# A helical minibinder against YjcQ

The target, YjcQ protein from an unclassified Collinsella (possibly one domain of it): MKLSRPFSMTSEKTRRKRGKRHGNATSTGNSSTASGASMAKNDYHVIVYRILLYLYTCLKGGEDVDPKRLDEIALAAGANERYWHYILCSLLDYGFISGAVRVEVDNTFDRVYGLDGACITPRGIEYLTDNSFMAKVRKFLKDAKDIAPFI

The starting binder, 71 residues long: SEEEEKEKKELLKKIKKLMKKFEKYFRKNGNEEKAKLYIRVFKEAIKEIETDLPKAMEIYEDLLKVFKRIQ

The site on the target combines strand residues Val101, Val103, Arg111 and Tyr113 with loops carrying Gly99, Glu104, Val105, Asp106, Gly114 and Asp116. Binder helices 2 and 3 lie against it. All structures and outcomes here are computed, and none has been tested experimentally. Each design mutates the baseline, the best binder so far, and is compared with it.

## Helix 3 and the target's strands and loops

We begin with lysine 65 to glutamine. The lysine rests against target Val105. The variant is predicted to bind better and becomes the baseline. The binder shifts, and Gln65 keeps that contact while hydrogen bonding to the backbone of target Asp106. This bond plausibly helps, though new packing elsewhere, such as binder Tyr38 on target Val101, may contribute.

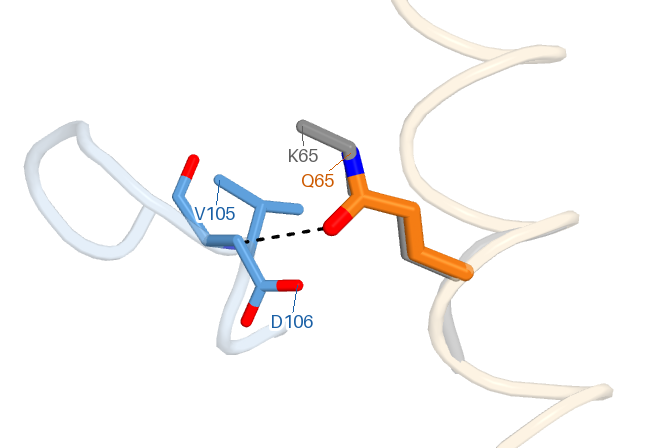
Lysine 65 (gray, old binder overlaid on the new pose) to glutamine (orange), with target Val105 and Asp106 (blue). Only one of the repeated predictions is pictured each time, with dashes for its possible hydrogen bonds; the text follows the consensus of the predictions, so the two can differ.

The next design pairs aspartate 62 to asparagine with leucine 63 to asparagine. Asp62 touches target Val105 and Tyr113, hydrogen bonds to that tyrosine and forms a salt bridge with target Arg111. Leu63 grazes target Val103. The prediction is a large loss for binding. The model cannot place this binder reliably, so we have no new contacts to read. Losing a charge and losing a hydrophobic side chain could each be responsible.

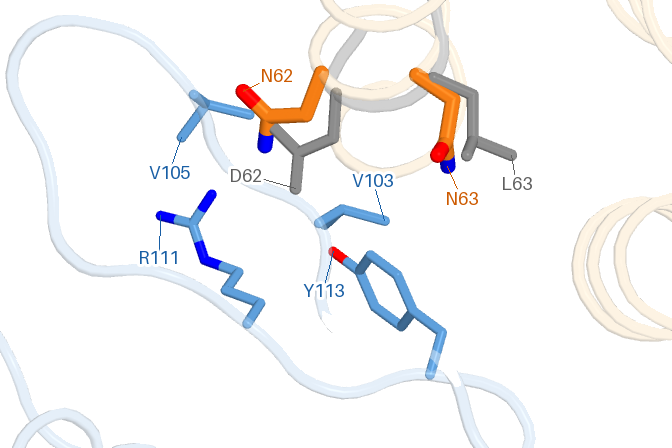
Asparagines at 62 and 63, overlaid on the earlier pose, with target Val103, Val105, Arg111 and Tyr113.

Now the same aspartate changes alone: aspartate 62 to methionine. This is expected to reduce affinity sharply. Met62 lies against target Val103, Val105 and Arg111, but the salt bridge and hydrogen bond disappear, as does binder Gln65's backbone bond. Hydrophobic contact apparently cannot replace aspartate's particular polar fit.

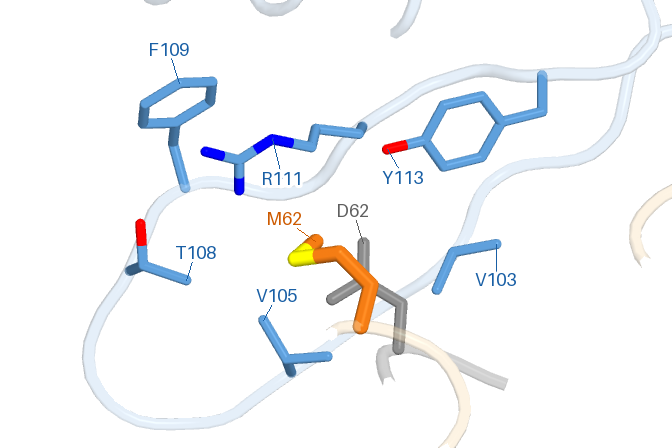
Aspartate 62 to methionine, with target Val103, Val105, Arg111 and Tyr113.

Earlier in helix 3, lysine 55 to tyrosine comes with glutamate 58 to glutamine. Lys55 has no lasting contact in the baseline. Glu58 forms a salt bridge with target Arg111 but also sits near the like-charged target Glu81. The binder's modelled hold is stronger, and both mutations join the baseline. In a shifted pose, Tyr55 packs against target Tyr113, while Gln58 hydrogen bonds to that tyrosine and still touches Arg111. Aromatic packing, the new bond and relief of repulsion may all help, but we cannot divide the credit.

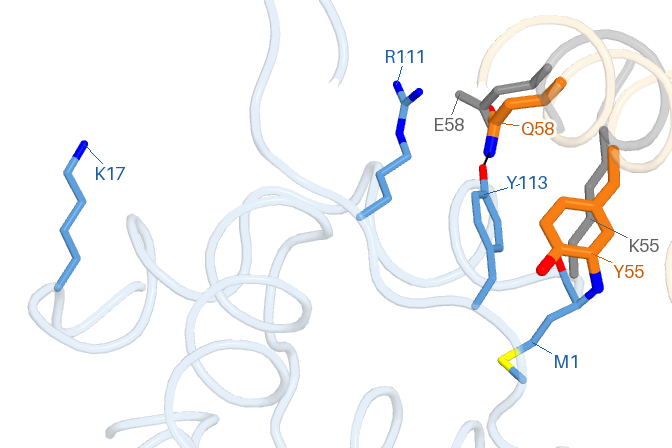
Lysine 55 to tyrosine and glutamate 58 to glutamine, with target Arg111 and Tyr113.

Isoleucine 59 to methionine alters another helix 3 residue lying on target Tyr113. The predicted interaction is essentially undisturbed, so the baseline stays. The pose moves, but Met59 touches the same ring, suggesting that either hydrophobic side chain serves.

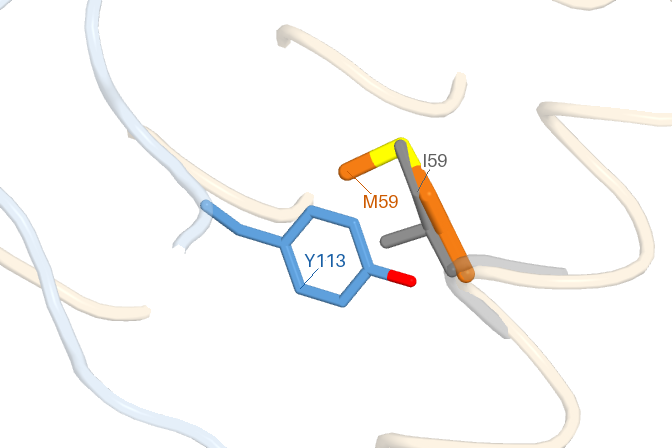
Isoleucine 59 to methionine beside target Tyr113, with the old binder overlaid on the new pose.

Isoleucine 59 to methionine is then combined with lysine 28 to arginine, at a helix 1 position with no regular target contact. In the model, the pair appears to have no real effect on binding, and neither is kept. Arg28 finds no partner, and Met59 again meets target Tyr113.

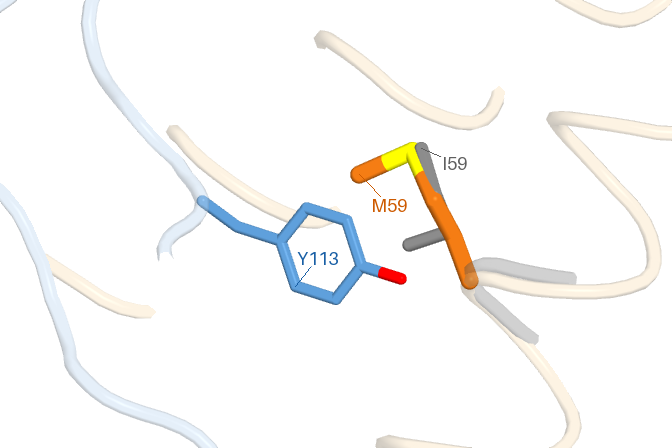
Isoleucine 59 to methionine, with target Tyr113.

## Helix 2 and the target's Asp116 loop

Threonine 51 to glutamate changes a helix 2 residue that does not engage the target. The variant is predicted to bind about equally and is set aside. Although the pose shifts, Glu51 makes no steady contact either, which probably explains the indifference.

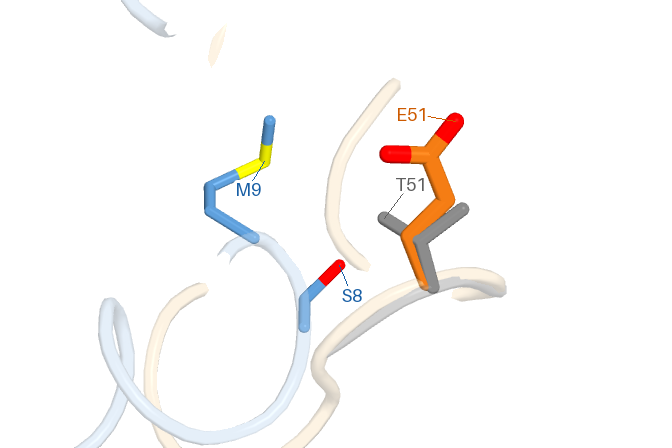
Threonine 51 to glutamate near target Ser8 and Met9, with the old binder overlaid on the new pose.

Consider glutamate 44 to isoleucine with glutamate 48 to arginine. Glu44 sits near target Asp116, a like charge, while Glu48 has no stable partner. The computed result is a loss for binding. The binder moves, Ile44 lies against Asp116, and Arg48 remains unpaired. Covering a carboxylate with a nonpolar group may be costly, but the mutations are not tested separately.

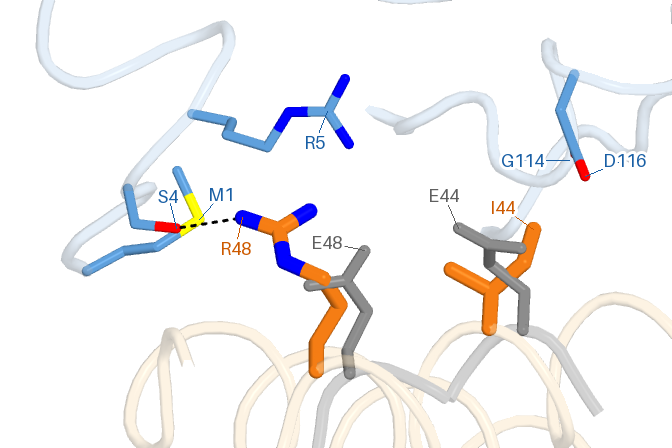
Glutamate 44 to isoleucine and glutamate 48 to arginine, with target Arg5, Gly114 and Asp116.

Arginine 40 to glycine is paired with lysine 68 to arginine. Arg40, in helix 2, hydrogen bonds to the backbones of target Gly99 and Gly114 and forms a salt bridge with target Asp116. Lys68, in helix 3, has no consistent contact. Incorporating both is expected to leave affinity about the same, and the baseline stands. Neither new residue engages the target. The pose shifts, bringing binder Leu37 onto target Gly99 and binder Val41 onto target Val101, which might offset the lost bonds.

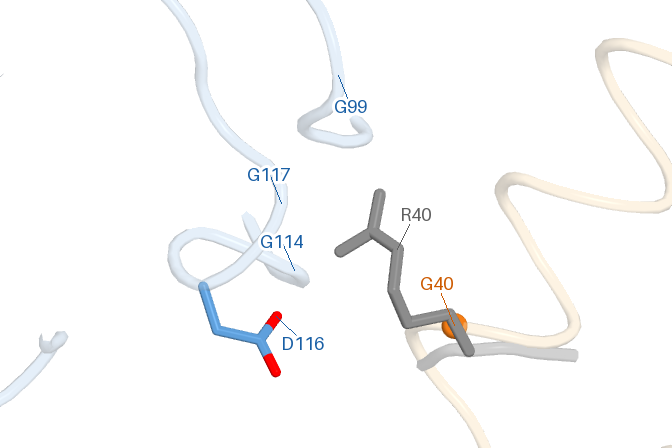
Arginine 40 to glycine, with target Gly99, Gly114, Asp116 and Gly117.

Another design combines arginine 40 to lysine with aspartate 52 to glutamate, in the binder loop after helix 2. Asp52 only brushes target Lys2. The predicted hold on the target is weaker. Lys40 keeps the charge but none of arginine's contacts, while Glu52 gains a salt bridge with target Arg5 in a shifted pose. Since the glycine design also loses those contacts, their absence is an incomplete explanation.

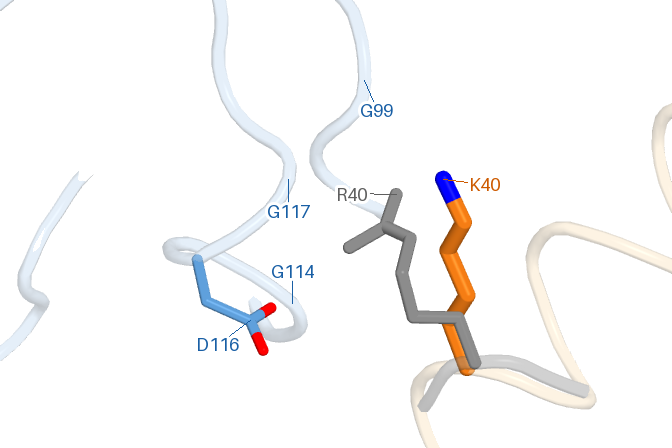
Arginine 40 to lysine, with target Gly99, Gly114, Asp116 and Gly117.

## Positions across the three helices

Leucine 64 to lysine puts a charge at a helix 3 position that does not rest on the target. The modelled interaction is about as strong as before, and the mutation is dropped. The pose shifts, but Lys64 presumably points too far from the target to matter.

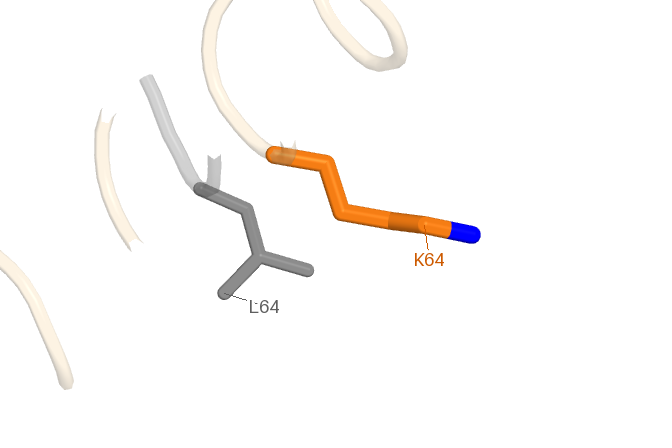
Leucine 64 to lysine, with no target residue close enough to draw.

Glutamate 4 to leucine lies in helix 1, away from the site. It appears to have no effect on predicted binding and is not retained. The binder moves, yet Leu4 likewise finds nothing on the target to touch.

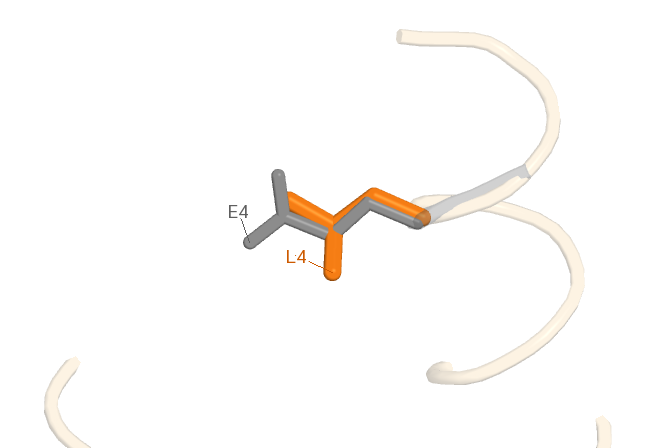
Glutamate 4 to leucine, with the old binder overlaid on the new pose and no target residue nearby.

Arginine 40 to threonine, made alone, replaces the helix 2 residue bonded to target Gly99, Gly114 and Asp116. The variant is predicted to bind worse. The pose shifts, and Thr40 only just reaches Asp116. Arginine's reach and hydrogen bonding probably help, although the contacts do not explain why the glycine design escapes a penalty.

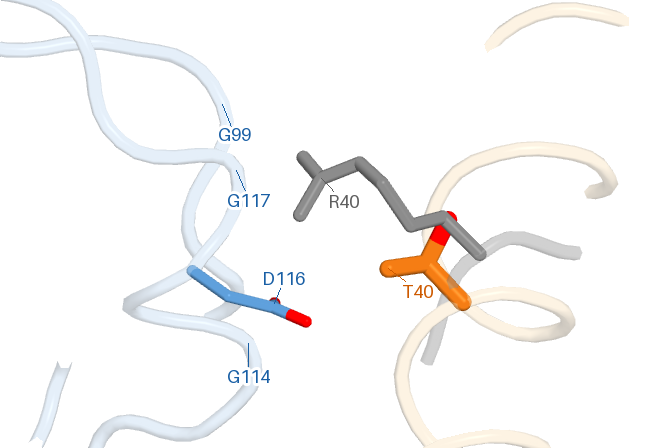
Arginine 40 to threonine, with target Gly99, Gly114, Asp116 and Gly117.

Aspartate 62 to glutamate lengthens the helix 3 acid that meets target Val105, Arg111 and Tyr113. By the prediction, this is a large loss for binding. Glu62 makes all the same contacts, so they do not account for the result. Perhaps the extra methylene strains a tight geometry, in which case size matters as well as charge.

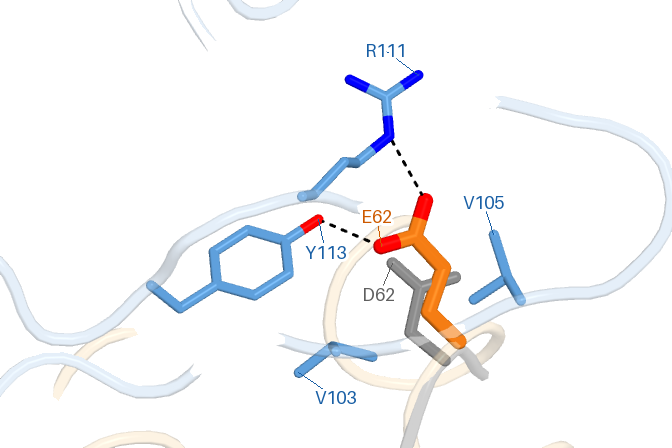
Aspartate 62 to glutamate, with target Val103, Val105, Arg111 and Tyr113.

Glutamate 32 to serine shortens a helix 2 residue with no target partner. It is not expected to alter affinity appreciably, and the baseline remains. Ser32 also stays clear of the target, and minor contact changes elsewhere seem inconsequential.

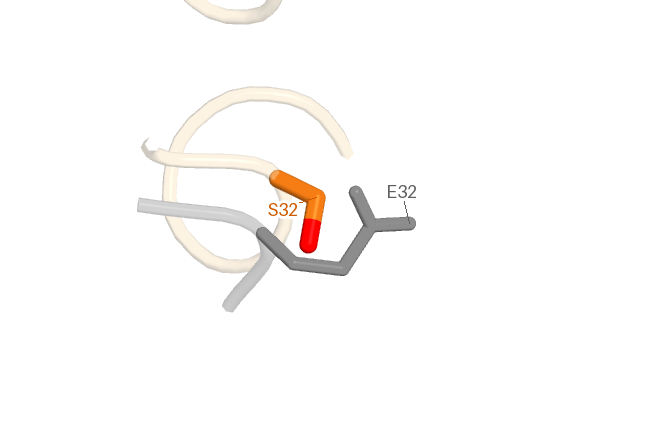
Glutamate 32 to serine, with no target residue close enough to draw.

Arginine 40 to leucine accompanies leucine 63 to phenylalanine. The arginine bonds to the target's loops, while the helix 3 leucine scarcely meets target Val103. The binder's computed hold is weaker. In a shifted pose, Leu40 makes no lasting contact, and Phe63 packs against target Val101, Val103 and Tyr113. The added packing may fail to repay the arginine's loss, or the ring may itself crowd the interface.

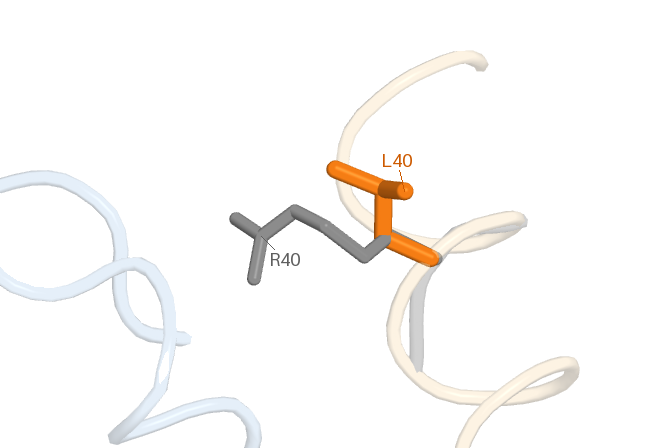
Arginine 40 to leucine, with the old binder overlaid on the new pose and no target residue close enough to draw.

## The interface as a whole

The best design carries Tyr55, Gln58 and Gln65. It is predicted to bind better than the start, with a confidently modelled interface.

Its sequence: SEEEEKEKKELLKKIKKLMKKFEKYFRKNGNEEKAKLYIRVFKEAIKEIETDLPYAMQIYEDLLQVFKRIQ

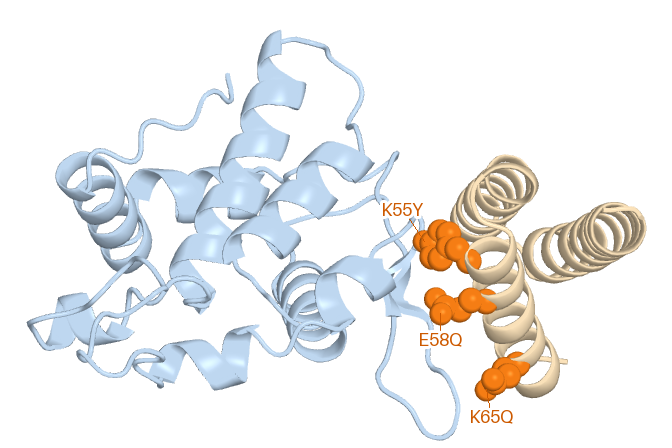
The final complex, with the target pale blue, the binder pale orange and the changed side chains as orange spheres.

The predictions favor a binder that surrounds target Tyr113 with both packing and hydrogen bonds. Binder position 62 is the most demanding: it wants aspartate, bridging target Arg111 and Tyr113. Around it, the favored arrangement has tyrosine at 55 together with glutamine at 58, and isoleucine or methionine at 59. Glutamine at 65 and the unmutated Arg69 bond to the target's Glu104 to Asp106 loop. On helix 2, Leu37, Tyr38 and Val41 supply packing, also without being tested, and arginine is the safest choice at 40.

The predictions argue against replacing Asp62, even with glutamate, and against threonine at 40. They also disfavor the pairs Ile44 with Arg48, Lys40 with Glu52, and Leu40 with Phe63. Mutations at binder positions that stay clear of the target, such as 4, 32, 51 and 64, offer no predicted gain.